The nanobody in this run covered a mostly helical face of endonuclease YhcR from Bacteroidota, where greasy leucine, isoleucine and methionine side chains lay among positively charged lysines and arginines. All structures and outcomes here were computed, with each effect judged by comparing predicted interfaces, and nothing was measured.

The target, possibly one domain of the full protein: MYISVKEQQILKTHLKVAKVVDGDGLIVTNLINKQEEEIRLLGIDAPELRMCGKLDQDERETHIAGQLLMKMGRMAQKFMIEVAPPETSVTIVQEIENLKDAYGRTLAYVILPDGRCLNEIMVTEGFAKPYNRFFCSELPKYQLLSNTAKIKGKRLFSILKNW

The starting nanobody: QVQLVESGGGLAKPGGSLRLSCVATGTIFKIVSMGWYRQAPGKDRELVAEIFIDGTTDYADSVKGRFTISRDDAKNAVYLQMSDLKSEDTAVYYCNIFEAYRSGLHLLADNYWGQGTRVTVSS

The two are predicted to dock like this:
């Protein structure tokens, strides 16, 4: 008989959105110590907004023009601003195995005041895909949600089914 | 080859209204977005409003609540309803479309621009 052990998590509260960077990144301010922290939304990947190595890689892998990918990234950013505008209070949830990326950004799920997960919303609405390069506990759920959004032709999938 | 024809510019008083129109003609595959940009003398061209194929819109902060963008896909047209006009809205307004098209295995994209229509807001 197998006992499923839930992954260890860290909660951080007393945060508010300072800036939405793109469709998978935002900056929060810690209201206690006043420091800013850049959050990379765990388990999801949105198109890039600007010229960078990641965009060049995306162009090569998908055969989609970088200009189009950046336009799609702008759409994702605008949606995140609509859902989680600056000054929105948030809680972040981190997995012990997934604390920071190679660039020092905090990997987290972002929880909105109404209890919804921003990461999940971005995938459900078709503005982000599962980030399959690294496992996280919500990844299998995001894969199902993304496939549903793709079949329904939601948002970015209305432009292109495979991106 | 895509060509854009703008109309509807002109002179307005503060608080007035204008409606800009832009019609795209030629061989067009998929218009991902249509939009309006503006350029005032001595300033860089800036986004005013953009509407995407899925109906998503984006507005410059300076025009939110005053301007409304819409598109008519049957006519390949985009419109900008400008209300509560201010002197700082004085500029040349340019229609833009962003087209995606296939070439072999690649999905490519191009921007097309109109010649511009002048909007002047003065008392």
């Amino acid at each position: 008989m197998y006992i499923s052990v839930k992954e260890q998590q860290i909660l951080k509260t007393h945060l508010k959105v300072a800036k939405v960077v793109d469709g998978d990144g935002l900056i929060v301010t810690n209201l206690i110590n006043k420091q800013e922290e850049e959050i990379r939304l765990l388990g999801i990947d949105a198109p890039e907004l600007r010229m960078c190595g990641k965009l060049d890689q995306d162009e090569r892998e998908t055969h989609i023009a970088g200009q189009l990918l950046m336009k799609m990234g702008r759409m994702a950013q605008k949606f995140m601003i609509e859902v989680a505008p600056p000054e929105t209070s948030v809680t972040i949830v981190q997995e012990i195995e997934n604390l920071k990326d190679a660039y020092g950004r905090t990997l987290a799920y972002v929880i909105l005041p109404d209890g919804r997960c921003l990461n999940e919303i971005m995938v459900t609405e078709g503005f982000a895909k599962p980030y399959n390069r690294f496992f996280c506990s919500e990844l299998p759920k995001y894969q199902l949600l993304s496939n549903t959004a793709k079949i329904k032709g939601k948002r970015l999938f209305s432009i292109l089914k495979n991106w | 080859q895509v060509q854009l024809v703008e109309s509807g510019g002109g002179l307005a008083k503060p608080g007035g209204s204008l409606r800009l129109s832009c019609v795209a003609t030629g061989t067009i595959f998929k218009i991902v977005s249509m939009g309006w940009y503006r350029q005032a003398p001595g300033k860089d061209r800036e986004l005013v409003a953009e509407i995407f194929i899925d109906g998503t819109t984006d507005y410059a902060d300076s025009v939110k609540g005053r301007f409304t963008i819409s598109r008519d896909d049957a006519k390949n047209a985009v419109y900008l309803q400008m209300s509560d006009l201010k002197s700082e809205d004085t500029a040349v307004y340019y229609c833009n479309i962003f087209e995606a098209y296939r070439s072999g295995l690649h999905l490519l994209a191009d921007n097309y621009w109109g010649q511009g229509t002048r909007v002047t807001v003065s008392s």

Residues are numbered sequentially along each chain, not by an antibody scheme. Each candidate was built on and compared with the template, the best design up to that point.

The first candidate put leucine in place of Lys30, serine in place of Thr56 and arginine in place of Ser103, and it ranked higher. In CDR1, Lys30 had hydrogen-bonded to the backbone of the target's Ile159, whereas leucine lay against that residue, a natural hydrophobic pairing. In CDR2, Ser56 gave up threonine's hydrogen bond to the target's Arg155 and just brushed Lys78, which gained contacts from the binder's Phe52 and Thr57. Position 103 had no lasting contact either way. The credit could not be divided, and all three mutations entered the template.

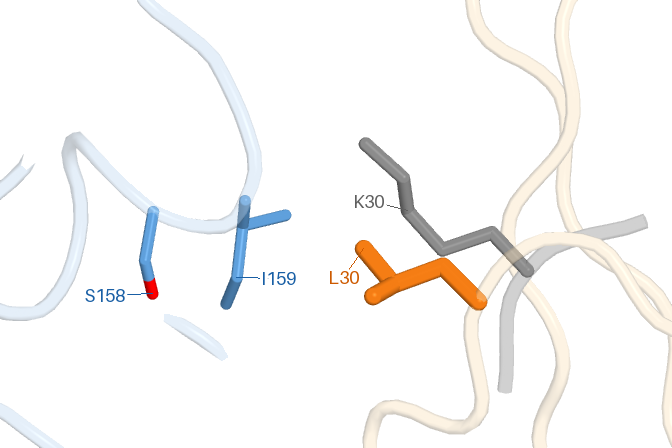
Leucine in place of Lys30 beside Ser158 and Ile159, with the old side chain gray, the new one orange and the target's residues blue. Dashes in these pictures mark polar contacts in a single prediction; a bond that most other predictions lack is treated as absent in the text.

With glutamate in place of Asn111 in CDR3, the next candidate ranked higher. Asparagine had hydrogen-bonded to the target's Gln67, while glutamate found no steady partner, so the contacts did not explain the gain. Glu111 was carried forward.

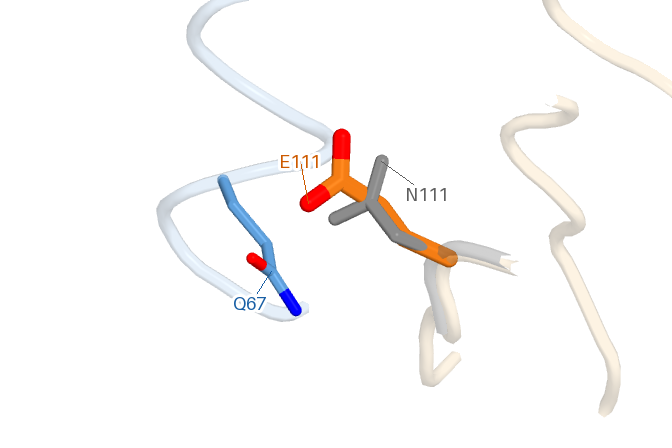
Glutamate in place of Asn111, with the target's Gln67.

Valine in place of Ala100 sent the design far down the ranking. This CDR3 alanine had rested against the target's Leu68, and with valine the nanobody could not be placed reliably. The spot was probably too tight for a branched side chain.

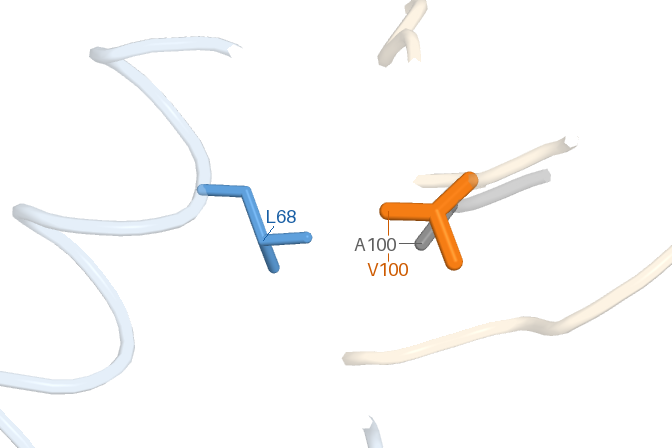
Valine in place of Ala100, with the target's Leu68.

Methionine in place of Phe52 ranked lower. The CDR2 ring had spanned the target's Arg74, Met75 and Lys78. Methionine kept Met75 and reached Lys71, as did a new hydrogen bond from the binder's Ser33, but it lost the other two. A flat ring may cover those long side chains better than a flexible chain does.

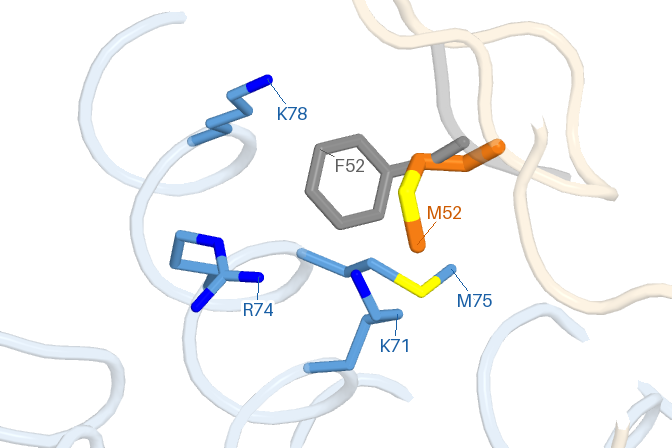
Methionine in place of Phe52, with the target's Lys71, Arg74, Met75 and Lys78.

A candidate with isoleucine in place of Leu108 also ranked lower. This CDR3 leucine had grazed the target's Ala65 and Leu68, and isoleucine grazed only Ala65. The binder's Ile53 lost the target's Met75 as well, suggesting that the change in branching had shifted the wider fit.

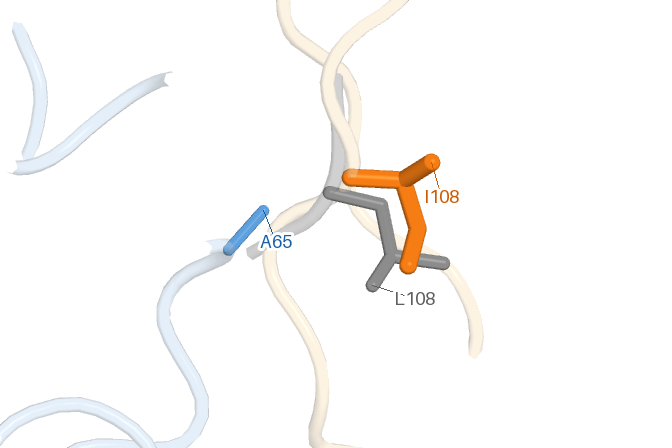
Isoleucine in place of Leu108, with the target's Ala65.

Tyrosine in place of Leu30, serine in place of Phe52 and alanine in place of Asp54 together ranked far lower. The original residues had covered the target's Ile159 from CDR1 and its Arg74, Met75 and Lys78 from CDR2. No dependable complex emerged. Losing the ring at 52 was a plausible cause, though it was not isolated.

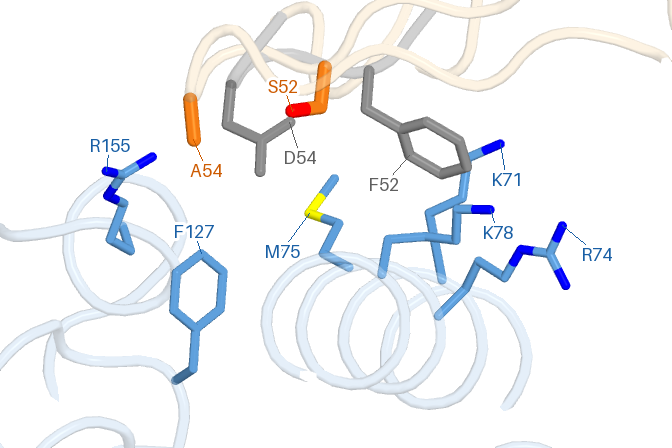
Serine in place of Phe52 and alanine in place of Asp54, with the target's Lys71, Arg74, Met75, Lys78, Phe127 and Arg155.

Leucine in place of Ile53 lowered the rank. In CDR2, isoleucine had bridged the target's Met75 and Ile159, but leucine only skimmed Ser158 and Ile159. The binder's Phe52 moved from Arg74 to Lys71, and its Asp58 lost a salt bridge to Arg74. Hydrophobicity was apparently not enough without the reach to Met75.

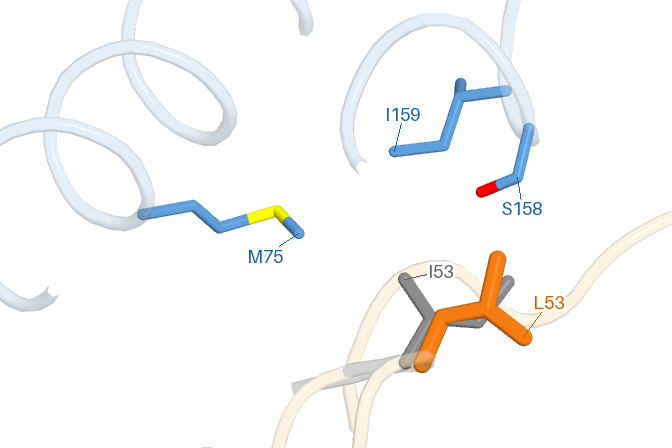
Leucine in place of Ile53, with the target's Met75, Ser158 and Ile159.

The next candidate combined lysine in place of Glu50, leucine in place of Ile53 and tryptophan in place of Phe98, and it ranked far lower. Glu50 in CDR2 had formed a salt bridge with the target's Lys71, and Phe98 in CDR3 had lain across Gln67, Leu68 and Lys71. The new arrangement was uncertain, but charge repulsion and a bulkier ring could each have added to the cost already seen for Leu53.

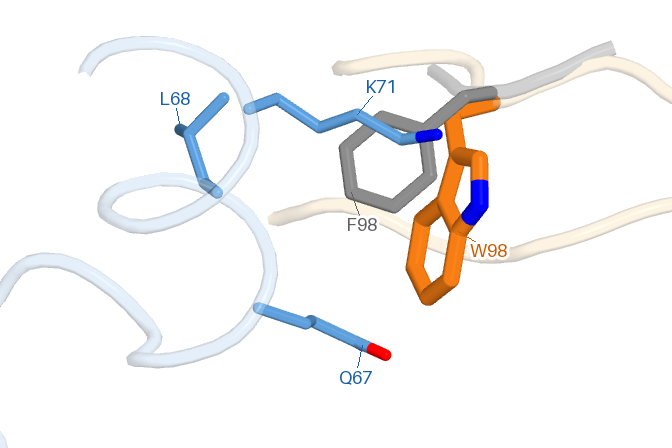
Tryptophan in place of Phe98, laid onto the earlier design's pose, with the target's Gln67, Leu68 and Lys71.

Isoleucine in place of Leu30, threonine in place of Phe98 and arginine in place of Leu107 brought a steep fall in rank. Leu107 in CDR3 had nestled among the target's Ile64, Leu68 and Leu160, its backbone hydrogen-bonded to those of His63 and Ala65. The prediction gave no trustworthy placement. A charge in that greasy patch and the loss of the ring at 98 were both likely suspects.

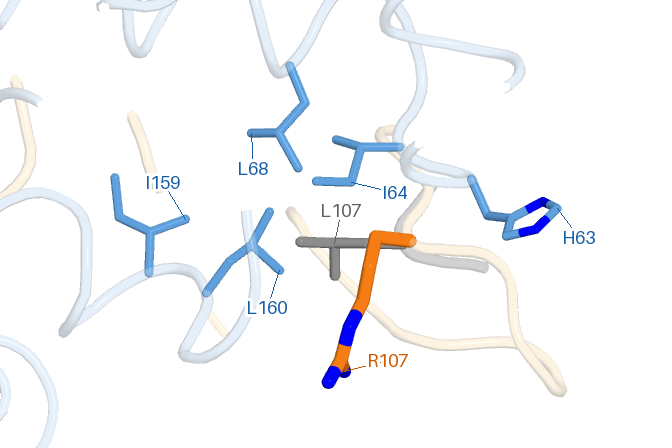
Arginine in place of Leu107, with the target's His63, Ile64, Leu68, Ile159 and Leu160.

Another candidate carried tryptophan in place of Asp58, leucine in place of Ala100 and aspartate in place of His106. It ranked far lower. Asp58 in CDR2 had formed salt bridges with the target's Arg74 and Lys78, and His106 in CDR3 had leaned on His63. With no credible complex to inspect, blame was hard to assign, although crowding at 100 would fit the valine result.

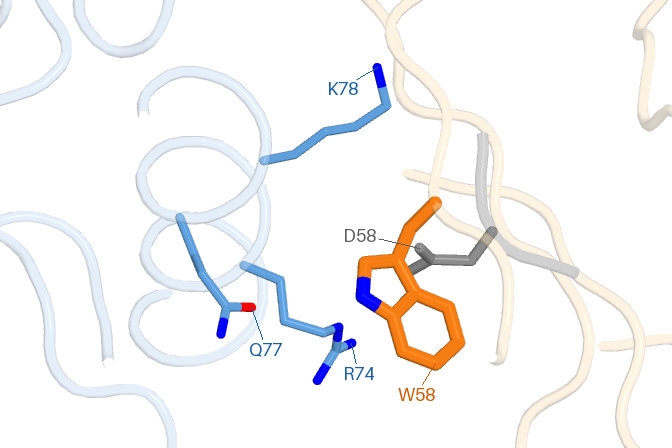
Tryptophan in place of Asp58, with the target's Arg74, Gln77 and Lys78.

Arginine in place of Asp58, histidine in place of Arg102 and phenylalanine in place of Leu107 likewise ranked far lower. Arg102 in CDR3 had only brushed the target's Leu160. The docking was again unresolved, perhaps because Arg58 brought a positive charge toward the target's Arg74 and Lys78, or because a ring overfilled the leucine's niche.

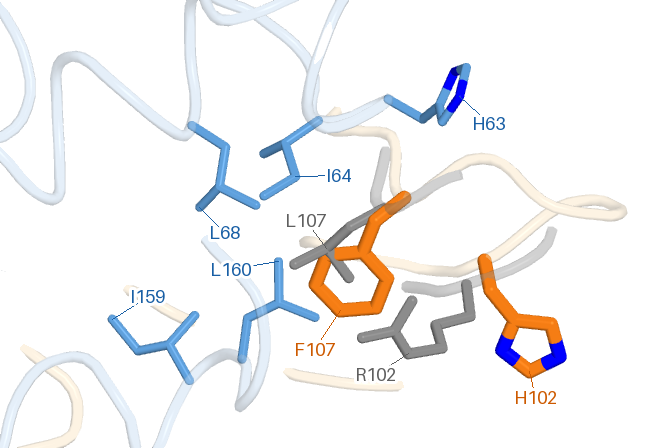
Phenylalanine in place of Leu107 and histidine in place of Arg102, with the target's His63, Ile64, Leu68, Ile159 and Leu160.

Glutamate in place of both Ser56 and Asp58, with isoleucine in place of Leu108, ranked much lower. Glu56 left the target's Lys78 for a salt bridge with Arg155, but came close to the like-charged Glu82. Glu58 still touched Lys78 yet made neither of aspartate's salt bridges. The binder's Glu50 and Asp54 gained charge pairs, while its Phe52 and Ile53 lost packing. The new salt bridges seemingly could not offset these losses, and Ile108 had already proved costly alone.

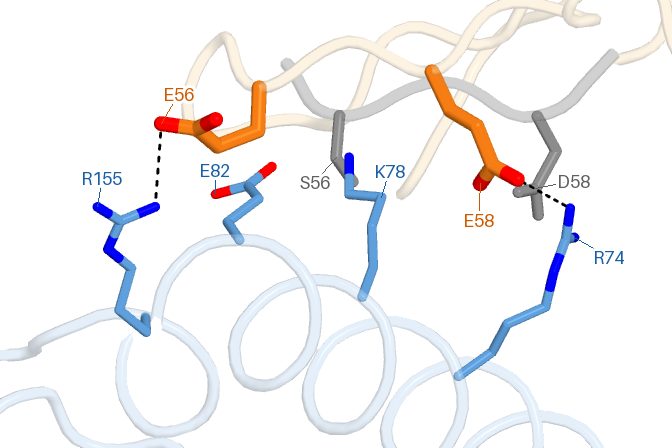
Glutamate in place of Asp58 and of Ser56, with the target's Arg74, Lys78, Glu82 and Arg155.

The rank dropped sharply with tyrosine in place of Asp58 and asparagine in place of His106. Tyrosine lay against the target's Lys78 but could not form salt bridges, and asparagine scarcely reached His63. The binder's Ile53 and Asp54 also slipped off Met75, though Asp54 paired with Arg155. Either mutation could have loosened the fit.

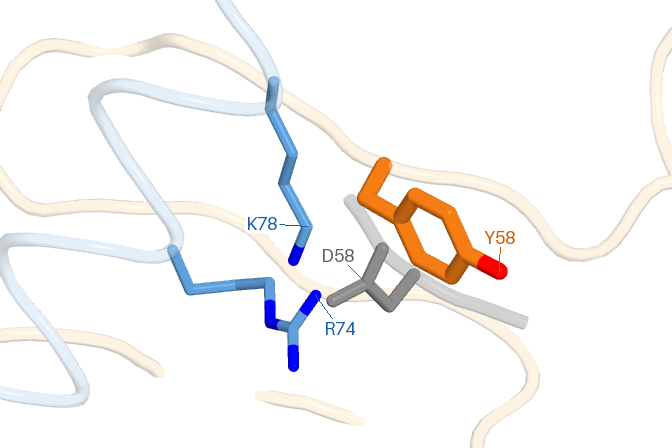
Tyrosine in place of Asp58, with the target's Arg74 and Lys78.

Phenylalanine in place of Ile53, paired with glutamate in place of Arg102, ranked higher. The ring kept the target's Met75 and Ile159 and added Met72 and Arg155, while Glu102 lost arginine's faint contact with Leu160. The binder's Asp54 gained a salt bridge to Arg155, its Leu107 reached Ile159, and its Phe52 traded Arg74 for Lys71. Fuller coverage of the methionines, which leucine had missed, was the likeliest explanation, though Glu102 may have contributed. Both mutations joined the template.

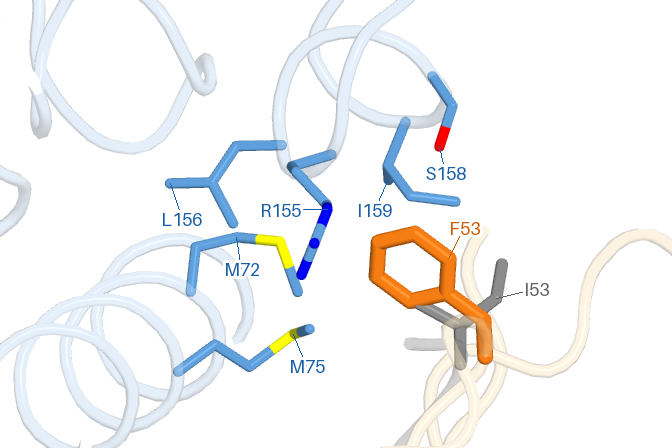
Phenylalanine in place of Ile53, with the target's Met72, Met75, Arg155, Leu156, Ser158 and Ile159.

Tyrosine in place of Phe52, threonine in place of Asp54 and aspartate in place of Phe98 ranked far lower. Both original rings had flanked the target's Lys71, and Asp54 had paired with Arg155. No convincing placement was found, possibly because that charge pair was removed and aspartate was left facing the target's hydrophobic Leu68.

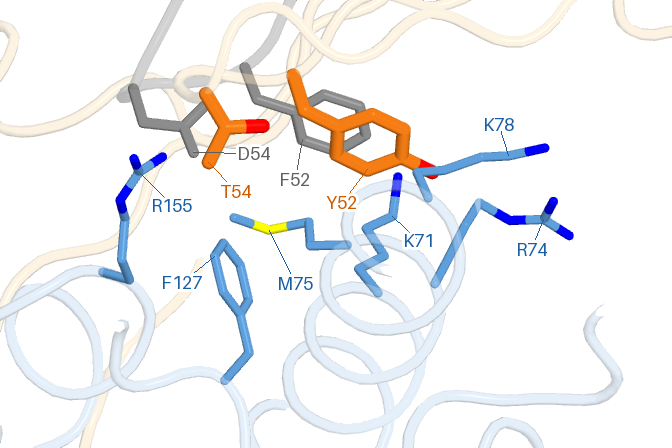
Tyrosine in place of Phe52 and threonine in place of Asp54, with the target's Lys71, Arg74, Met75, Lys78, Phe127 and Arg155.

The best design overall therefore carried Leu30, Phe53, Ser56, Glu102, Arg103 and Glu111. It ranked far above the start, and its interface was predicted with confidence.

Its sequence: QVQLVESGGGLAKPGGSLRLSCVATGTIFLIVSMGWYRQAPGKDRELVAEIFFDGSTDYADSVKGRFTISRDDAKNAVYLQMSDLKSEDTAVYYCNIFEAYERGLHLLADEYWGQGTRVTVSS

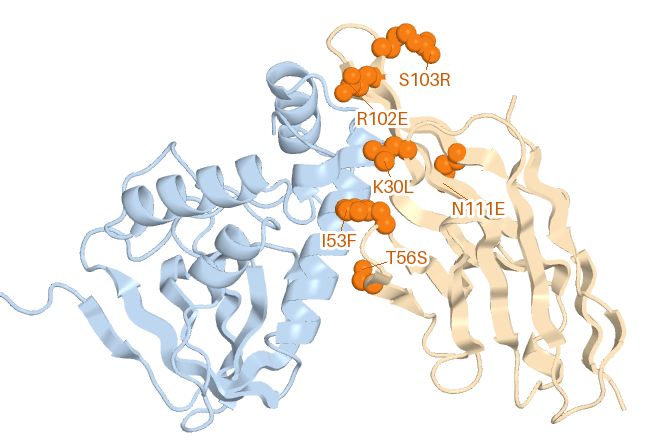
The final complex, with the target pale blue, the binder pale orange and the side chains that differ from the start as orange spheres.

Against this target, the predictions favored well-fitted hydrophobic side chains bordered by acids. On the binder, that meant phenylalanines at 52 and 53 around the target's Met75, another at 98 over Leu68 and Lys71, and leucines at 30 and 107 against Ile159, with the backbone of 107 hydrogen-bonded to the target's loop. Alanine was preferred at 100 and leucine at 108. The binder's Glu50, Asp54 and Asp58 met the target's Lys71, Arg155 and Arg74, respectively.

The single mutations argued against extra bulk at 100, methionine at 52, leucine at 53 and isoleucine at 108. Less directly, the combined ones warned against positive charge at 50, 58 or 107, and against replacing Asp58 or Phe98, even with a close chemical relative.